A minibinder for dTDP-4-dehydrorhamnose 3,5-epimerase, one step at a time

The target is bacterial dTDP-4-dehydrorhamnose 3,5-epimerase, and the binder is a 68-residue minibinder.

Target sequence: MKAERLAIPDVILVTPPRFSDNRGFFSETYNFDAMSEAGIKLPFVQDNQSLSRQKGVVRGLHCQLAPYEQGKLVRVTRGAIWDVAVDARTGSPTYGKWVAAELSAENWSQLWVPPGFLHGFVTLEEDTEVQYKCTSLYNKASERAVIWNSPELKIDWPISESEAVLSDKDKVAPHFSEAKGWF

Starting binder sequence: RREPTAVERIIARVRRAILYYAEKLDGAASPGMARVYQFRIRYYERLLARYEAADDDDDDDDDRRRRV

The two are predicted to dock like this:
């Protein structure tokens, strides 16, 4: 398994091997020991899947607060996304900074978004399927959101605002200034 | 008395999370859930240590002198 730390080194890009033959391929997409060696050391307790019909669907930016903080391990089984992590940890040297990666069925890469980060993505293709593992169960009371294009963050989304397709809730999420003291 | 800083509020929240999972561990329904709670406790203990170390650095050239 290949592992690479991004510019914010707590965010880790992993690419499991695929073993191909004339039937297709086999891949061990999650192995606790391999992930732990790469720096992904929290156990996962919930798996989620989404299908987004349209290109330009934006989901995020989202997190949950303590005691229900979530690390997420994100992969794509069909299509492609641009997956973003925002450092929201108070006192971090990269507070309010972000990193991103393209995740696709073609590149087979996964992104580890640790607890203390906001997470979101945009679909780069129609009919994109995203699967991700969470280190804590969903908890409604601890959910927090920041608007995807918050001016403080200056995220270089590969789409314009007019191209973005968002839920009503994500359209009206607060700016990143409201995230002060979350982590 | 002044209001707590953002860091002080975070430290308090992290301490409450440690206590929360310590209670969960005592009542764990299975060894698998006990292991999950242990990992979460270790995560929050490491987080607490980071915030407490940063807070102490502001107080002293020689560690604890200014507090006494």

Every structure here, and every gain, loss or null result, is a computed estimate, not a laboratory measurement.

1. Step 1 combines p.Ala6Tyr, p.Arg13Leu, p.Val36Gly and p.Tyr43Arg. The quadruple mutant is predicted to bind far more weakly than the starting design, which remains the running best. In that design, helix 1 places Ala6 loosely near the target's Gly181, while Arg13 lies against Ala66 and its side chain hydrogen-bonds to the backbone of Gly181 and Trp182. On helix 2, Val36 covers the target's Pro43 and Val45, and Tyr43 touches Leu42, Glu69 and Pro115, with a hydrogen bond to Glu69. The mutant has no reliable predicted placement, so its new contacts are unknown. One plausible factor is glycine at 36, which has no side chain to cover the target's nonpolar Pro43 and Val45.

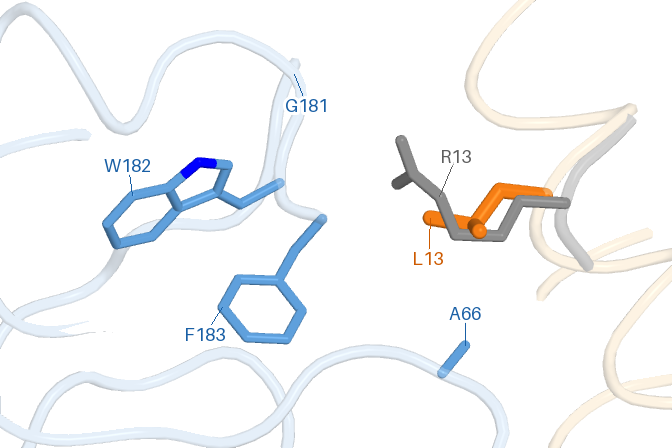
Close-up of p.Arg13Leu laid onto the earlier design's pose, with the old side chain gray, the new one orange and the target's Ala66, Gly181, Trp182 and Phe183 blue. Throughout, dashed lines are the polar contacts of just the one model drawn; the description keeps to bonds found in a majority of the models.

2. Step 2 makes three mutations on helix 1: p.Ile10His, p.Arg13Pro and p.Tyr20Gln. Together they are expected to reduce affinity greatly, and the running best is unchanged. Before the change, Ile10 rests on the target's Thr90, Gly181 and Phe183, Arg13 holds the Gly181 and Trp182 backbone, and Tyr20 covers Pro67 and Tyr68 while hydrogen-bonding to Tyr68. The model cannot settle on a position for the mutant. A likely contributor is proline at 13, whose side chain cannot replace arginine's hydrogen bonds.

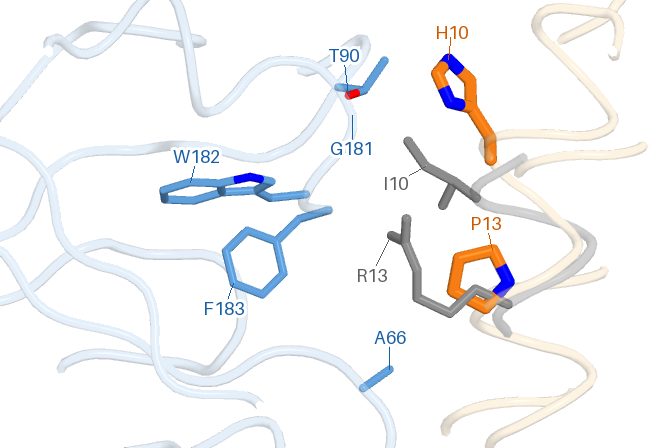
Close-up of p.Ile10His and p.Arg13Pro laid onto the earlier design's pose, near the target's Ala66, Thr90, Gly181, Trp182 and Phe183.

3. Step 3 tests p.Ala17Gly, p.Phe39Ser, p.Tyr43Ile and p.Tyr44Arg. This set underperforms the running best in silico by a wide margin, so none of it is kept. In the running best, Ala17 on helix 1 sits against the target's Pro67. On helix 2, Phe39 meets Phe32 and Pro43, Tyr43 bonds to Glu69, and Tyr44 covers Ala66, Pro67 and Glu69 while its side chain hydrogen-bonds to the Pro67 backbone. The mutant's contacts cannot be read with any confidence. Isoleucine at 43 cannot hydrogen-bond to Glu69 through its side chain, which may be part of the problem.

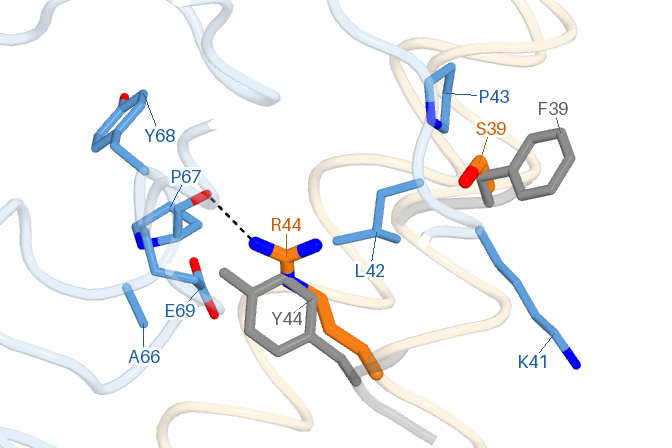
Close-up of p.Tyr44Arg and p.Phe39Ser, with the target's Lys41, Leu42, Pro43, Ala66, Pro67, Tyr68 and Glu69.

4. Step 4 stays on helix 2 with p.Arg40Leu, p.Tyr43Gln, p.Tyr44His and p.Leu47Phe. A large drop in affinity is predicted, and the running best carries on without these mutations. Arg40 originally hydrogen-bonds through its side chain to the backbone of the target's Thr135 and lies on Ser136. Tyr43 and Tyr44 span the stretch from Leu42 to Pro115 by way of Ala66, Pro67 and Glu69, while Leu47 only grazes Glu69. No dependable complex is predicted afterwards. Leucine at 40 has a nonpolar side chain that cannot keep the Thr135 hydrogen bond, one possible reason among four changes.

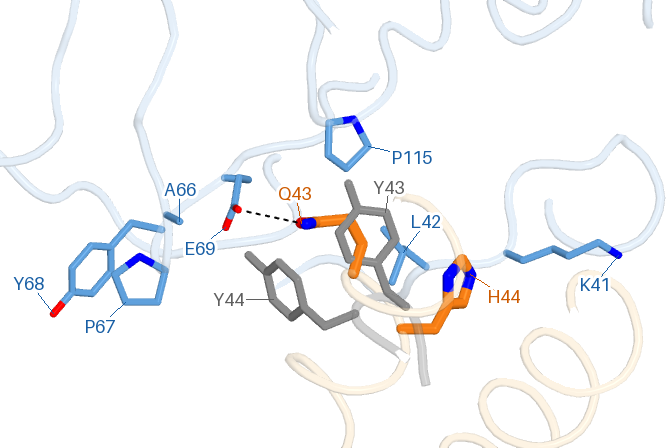
Close-up of p.Tyr43Gln and p.Tyr44His, with the target's Lys41, Leu42, Ala66, Pro67, Tyr68, Glu69 and Pro115.

5. Step 5 brings in p.Phe39Trp, p.Tyr43Asp and p.Tyr44Val, again on helix 2. The triple mutant is predicted to bind much more weakly, leaving the running best in place. The three original aromatics contact the target's Phe32 and Pro43 (Phe39), Leu42, Glu69 and Pro115 (Tyr43), and Ala66, Pro67 and Glu69 (Tyr44). The replacements have no trustworthy modelled contacts. Aspartate at 43 would put a negative charge where tyrosine had met the negatively charged Glu69, so repulsion probably contributes.

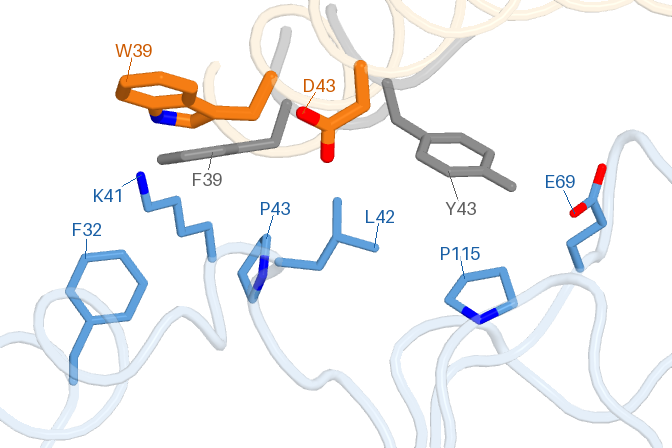
Close-up of p.Phe39Trp and p.Tyr43Asp laid onto the earlier design's pose, near the target's Phe32, Lys41, Leu42, Pro43, Glu69 and Pro115.

6. Step 6 trades side chains for fairly similar ones: p.Ile10Leu, p.Val36Leu, p.Phe39Leu and p.Arg40Gln. It is expected to reduce affinity, plainly but less drastically than the steps above, and the running best stands. Here the new contacts are visible. Leu10 keeps the target's Thr90, Gly181 and Phe183. Leu36 holds Pro43 but loses Val45, Leu39 holds Pro43 but loses Phe32, and Gln40 keeps the hydrogen bond to the Thr135 backbone but leaves Ser136. Elsewhere, the binder's Tyr44 gains a hydrogen bond to the Glu69 backbone and Tyr51 loses Thr90. The small losses may add up, but the contacts single out no culprit.

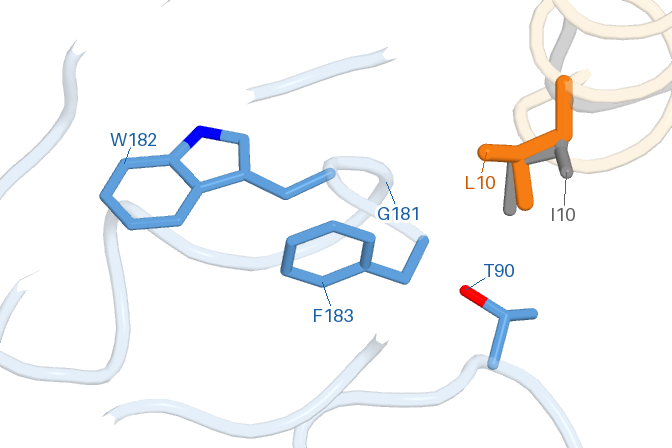
Close-up of p.Ile10Leu, with the target's Thr90, Gly181, Trp182 and Phe183.

7. Step 7 puts p.Ala17Trp and p.Tyr20Trp on helix 1 and p.Tyr44Ile on helix 2. In silico it falls far behind the running best, which is retained. All three original residues gather around the target's Pro67: Ala17 touches it, Tyr20 adds Tyr68 with a hydrogen bond, and Tyr44 adds Ala66, Glu69 and a bond to the Pro67 backbone. Where the new side chains would end up is unclear. Tryptophan is far larger than alanine, so crowding at position 17 is a reasonable suspicion.

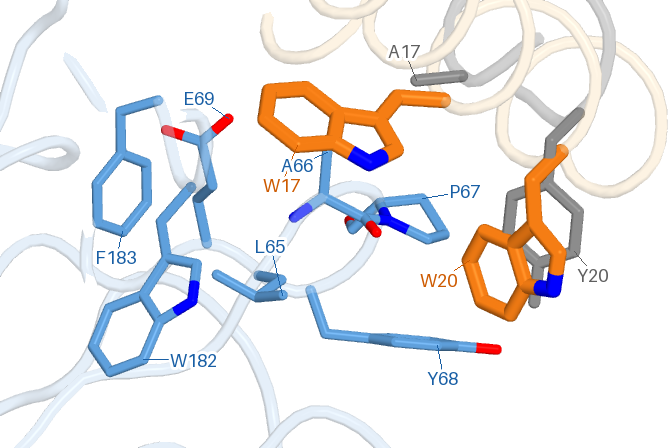
Close-up of p.Ala17Trp and p.Tyr20Trp laid onto the earlier design's pose, near the target's Leu65, Ala66, Pro67, Tyr68, Glu69, Trp182 and Phe183.

8. Step 8 installs three leucines: p.Arg13Leu, p.Tyr21Leu and p.Val36Leu. Predicted affinity falls sharply, and the running best does not move. Arg13 and Tyr21, both on helix 1, use their side chains to hydrogen-bond to the target's backbone, at Gly181 and Trp182 for Arg13 and at Pro67 for Tyr21. Val36 on helix 2 covers Pro43 and Val45. The leucine version yields no pose worth interpreting. Leucine side chains cannot form hydrogen bonds, so losing those at 13 and 21 is a likely part of the cost.

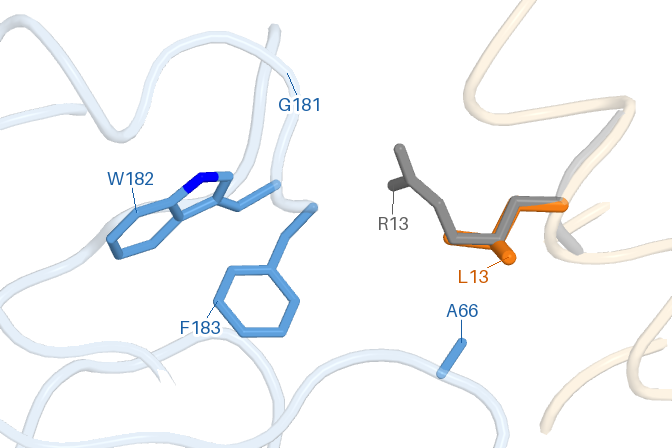
Close-up of p.Arg13Leu laid onto the earlier design's pose, near the target's Ala66, Gly181, Trp182 and Phe183.

9. Step 9 joins p.Ile10Gln on helix 1 to p.Tyr43Ser and p.Tyr44Ile on helix 2. The combination is predicted to bind far more weakly, and the running best is untouched. Ile10 had been lying on the target's Thr90, Gly181 and Phe183, Tyr43 on Leu42, Glu69 and Pro115, and Tyr44 on Ala66, Pro67 and Glu69. The model gives no firm account of what replaces these contacts. Serine is much smaller than tyrosine and has no ring, so it probably cannot cover the same surface at 43.

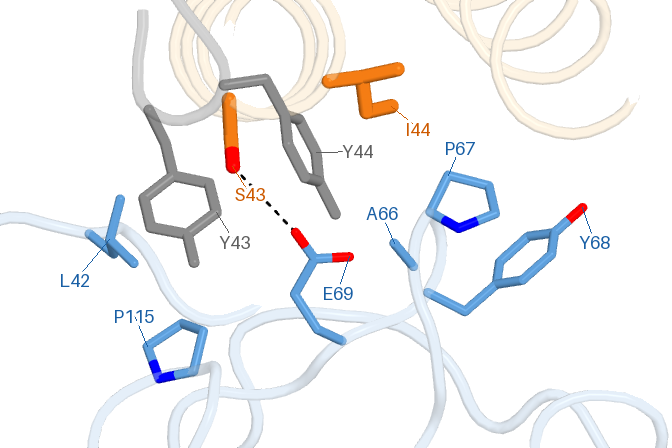
Close-up of p.Tyr44Ile and p.Tyr43Ser, with the target's Leu42, Ala66, Pro67, Tyr68, Glu69 and Pro115.

10. Step 10 pairs the subtle p.Tyr44Phe with p.Phe39Met and p.Leu47Phe, all on helix 2. The result is expected to have much lower affinity, so the running best remains. Tyr44 contacts the target's Ala66, Pro67 and Glu69 and hydrogen-bonds to the Pro67 backbone, Phe39 meets Phe32 and Pro43, and Leu47 has only slight contact with Glu69. The mutant's interface is too uncertain to describe. Phenylalanine keeps the ring at 44 but lacks the hydroxyl, so the lost hydrogen bond may matter, although the other two mutations could be responsible.

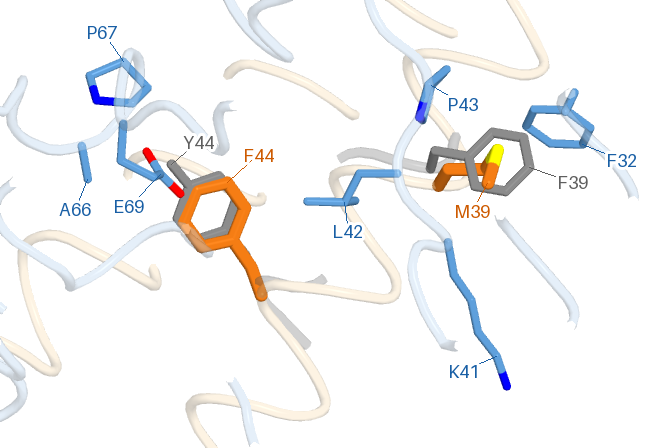
Close-up of p.Tyr44Phe and p.Phe39Met, with the target's Phe32, Lys41, Leu42, Pro43, Ala66, Pro67 and Glu69.

11. Step 11 contains p.Val7Arg, p.Ile10Met, p.Phe39Tyr and p.Tyr43Arg. It underperforms badly in silico, and the running best holds. Val7, on helix 1, makes only marginal contact with the target's Thr90, and Ile10 rests beside it on Thr90, Gly181 and Phe183. On helix 2, Phe39 faces Phe32 and Pro43, and Tyr43 faces Leu42, Glu69 and Pro115. No settled arrangement emerges for the mutant. Arginine at 43 has a charge that could attract Glu69, but it lacks the aromatic ring that lay beside Leu42 and Pro115, which may outweigh that benefit.

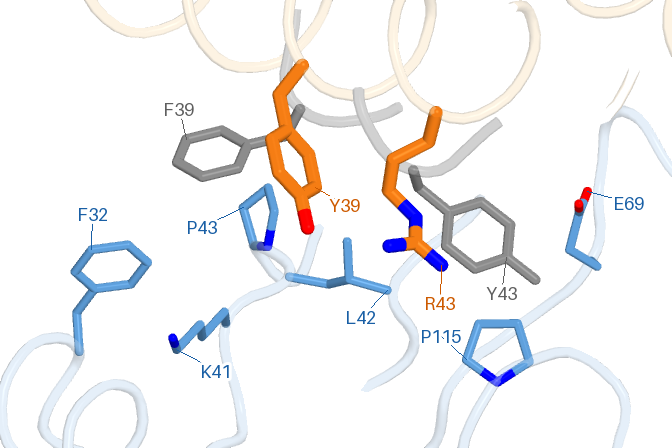
Close-up of p.Tyr43Arg and p.Phe39Tyr, with the target's Phe32, Lys41, Leu42, Pro43, Glu69 and Pro115.

12. Step 12 introduces p.Val7Thr, p.Phe39Ala, p.Leu47Arg and p.Ala54Leu. This set is predicted to bind more tightly, a plain gain, and all four mutations enter the running best. Thr7 keeps the faint contact with the target's Thr90. Ala39 still touches Pro43 but gives up Phe32, and the binder's Tyr43 loses Leu42. On the credit side, Arg47 forms a salt bridge with Glu69, and Leu54, replacing an alanine with no steady contact, lightly meets Gly91. The new pairing of opposite charges at 47 is a plausible source of the gain, but the step does not isolate it.

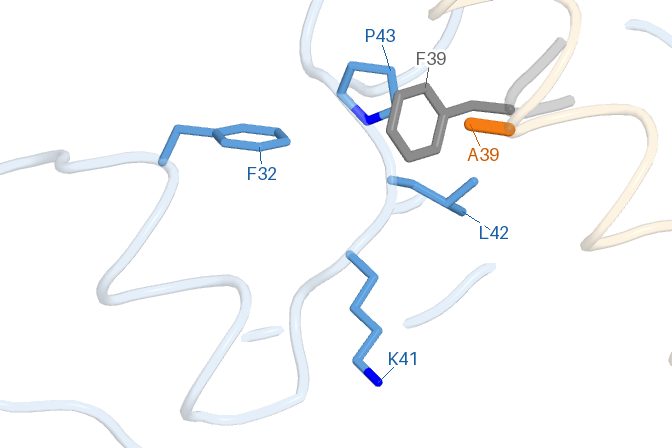
Close-up of p.Phe39Ala, with the target's Phe32, Lys41, Leu42 and Pro43.

13. Step 13 applies p.Arg13Asp, p.Ala17Pro, p.Arg47Asn and p.Val68Ile to the updated running best. Affinity is expected to drop heavily, and the running best keeps its arginines. Arg13 had been bonding to the target's Gly181 and Trp182 backbone, Ala17 touching Pro67, and Arg47 pairing with Glu69, while Val68, in the tail, had no lasting contact. The predicted placement is again unreliable. Aspartate at 13 is shorter than arginine and reverses its charge, so it probably cannot do the same job.

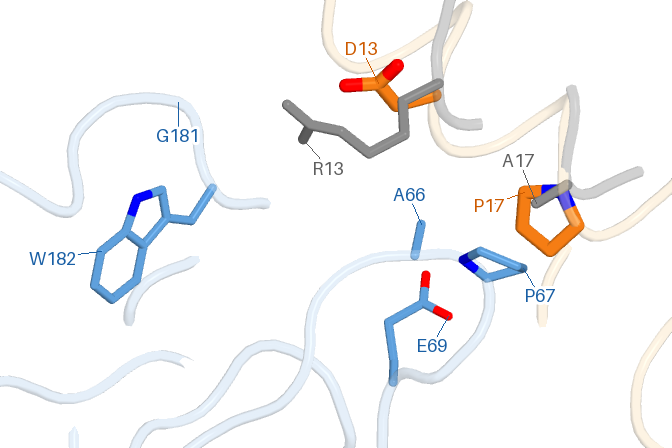
Close-up of p.Arg13Asp and p.Ala17Pro, with the target's Ala66, Pro67, Glu69, Gly181 and Trp182.

14. Step 14 makes p.Ile10Ala and p.Tyr21Trp on helix 1 and p.Met33Lys on helix 2. The trio outperforms the running best in silico by a clear margin, and all three are carried forward. Ala10 keeps the target's Gly181 and Phe183 but drops Thr90. Trp21 retains the hydrogen bond to the Pro67 backbone and extends its contact from Pro67 to Tyr68. Position 33 has no steady contact before or after. Nearby, the binder's Arg9 gains a bond to the Lys180 backbone, Tyr43 regains Leu42, and Arg13 shifts from Ala66 to Trp182, losing its bond to the Trp182 backbone. Tryptophan's larger aromatic surface may explain part of the improvement.

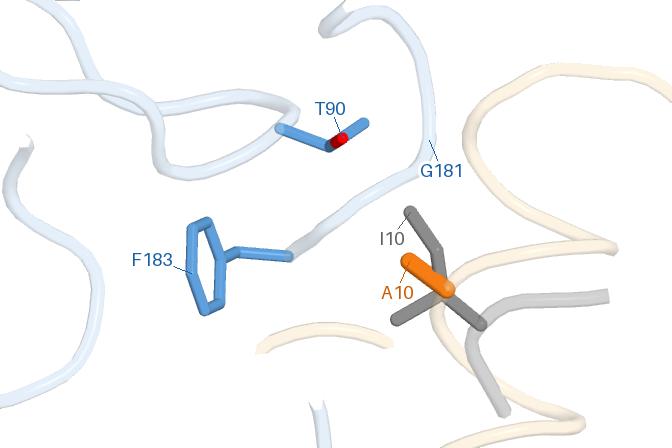
Close-up of p.Ile10Ala, with the target's Thr90, Gly181 and Phe183.

15. Step 15 adds p.Ala6Pro on helix 1, with p.Arg35Tyr and p.Tyr51Leu on helix 2. Tighter binding is again predicted, by a plain margin, and the three mutations join the running best. Pro6 keeps the contact with the target's Lys180. Tyr35 now covers Pro43, where arginine had no steady contact. Leu51 gives up tyrosine's contact with Phe183 and its bond to that residue's backbone, and takes up Thr90 instead. The binder's Arg47 trades its salt bridge with Glu69 for a bond to the Thr90 backbone, and Tyr43 loses Leu42. The new aromatic contact at 35 is a plausible contributor, though the three changes are not separated.

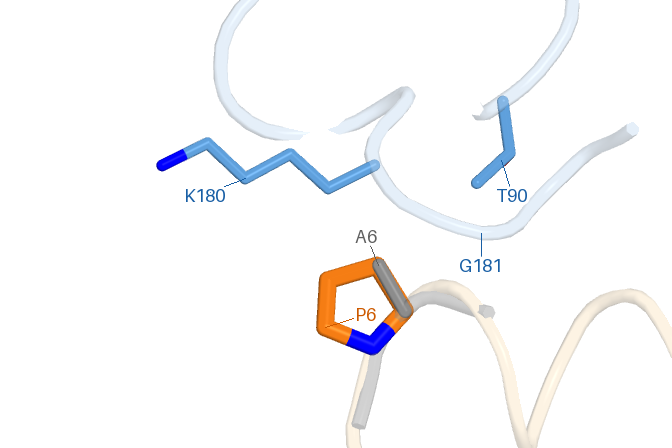
Close-up of p.Ala6Pro, with the target's Thr90, Lys180 and Gly181.

16. Step 16 tries p.Ala17Arg, p.Tyr35Phe and p.Arg47Glu. It is predicted to bind far more weakly, so the running best is not replaced. The whole binder shifts on the target. Arg17 leaves Pro67 for Ala66 and Glu69, and Phe35 keeps Pro43 and adds Phe32. Glu47 loses arginine's bonds to the Thr90 and Phe183 backbone and only skims Arg89. Contacts with Lys180 from the binder's Pro6 and Arg9 vanish too, while Tyr43 regains Leu42. Glutamate is shorter than arginine and oppositely charged, which may explain the lost bonds at 47, but the shift blurs any single cause.

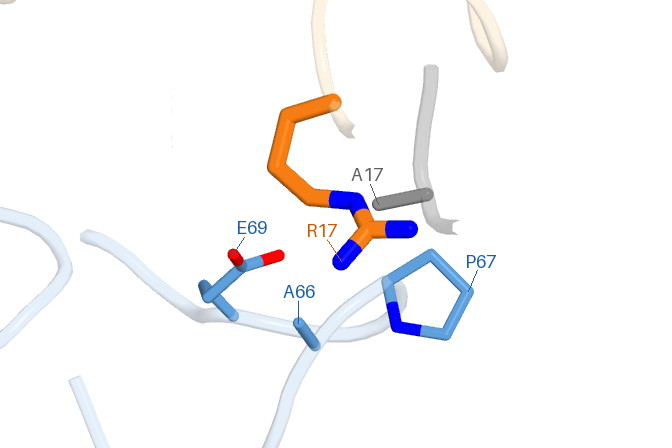
Close-up of p.Ala17Arg, with the target's Ala66, Pro67 and Glu69.

The overall best is therefore the design from step 15, predicted to bind far better than the starting one.

Final binder sequence: RREPTPTERAIARVRRAILYWAEKLDGAASPGKAYVYQARIRYYERRLARLEALDDDDDDDDDRRRRV

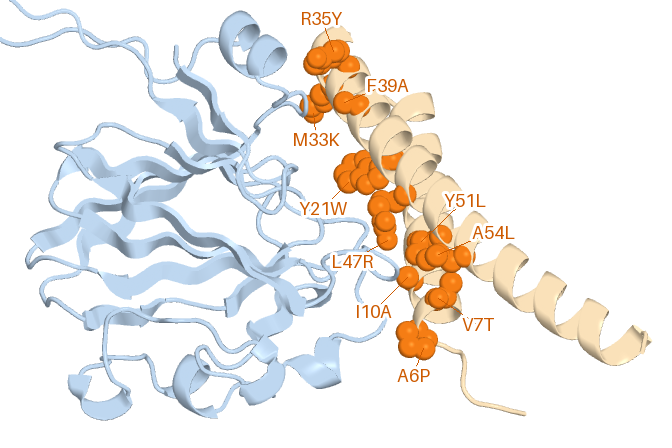
The whole final complex, with the target pale blue, the binder pale orange and the side chains that differ from the start shown as orange spheres.

What does this target want from a binder? The predictions favor a small residue at 17 and aromatics at 20, 21, 43 and 44 around the target's Pro67, Tyr68, Glu69 and Pro115. Tyrosine is the safest choice at 20, 43 and 44, while tryptophan at 21 appears in a winning set. They also favor arginine at 13 and 47, reaching the backbone near Thr90 and Gly181 to Phe183, and valine at 36 with tyrosine at 35 over Pro43. Alanine is enough at 10 and 39, where larger side chains appear only in weaker sets or were replaced along the way. Leucine suits 51 and 54, beside Thr90 and Gly91. The things to avoid are losing the hydrogen-bonding side chains at 13, 43 and 44, placing a negative charge at 13, 43 or 47, and putting a bulky residue at 17. Since every step changed several residues at once, these are leanings, not proven single-residue effects.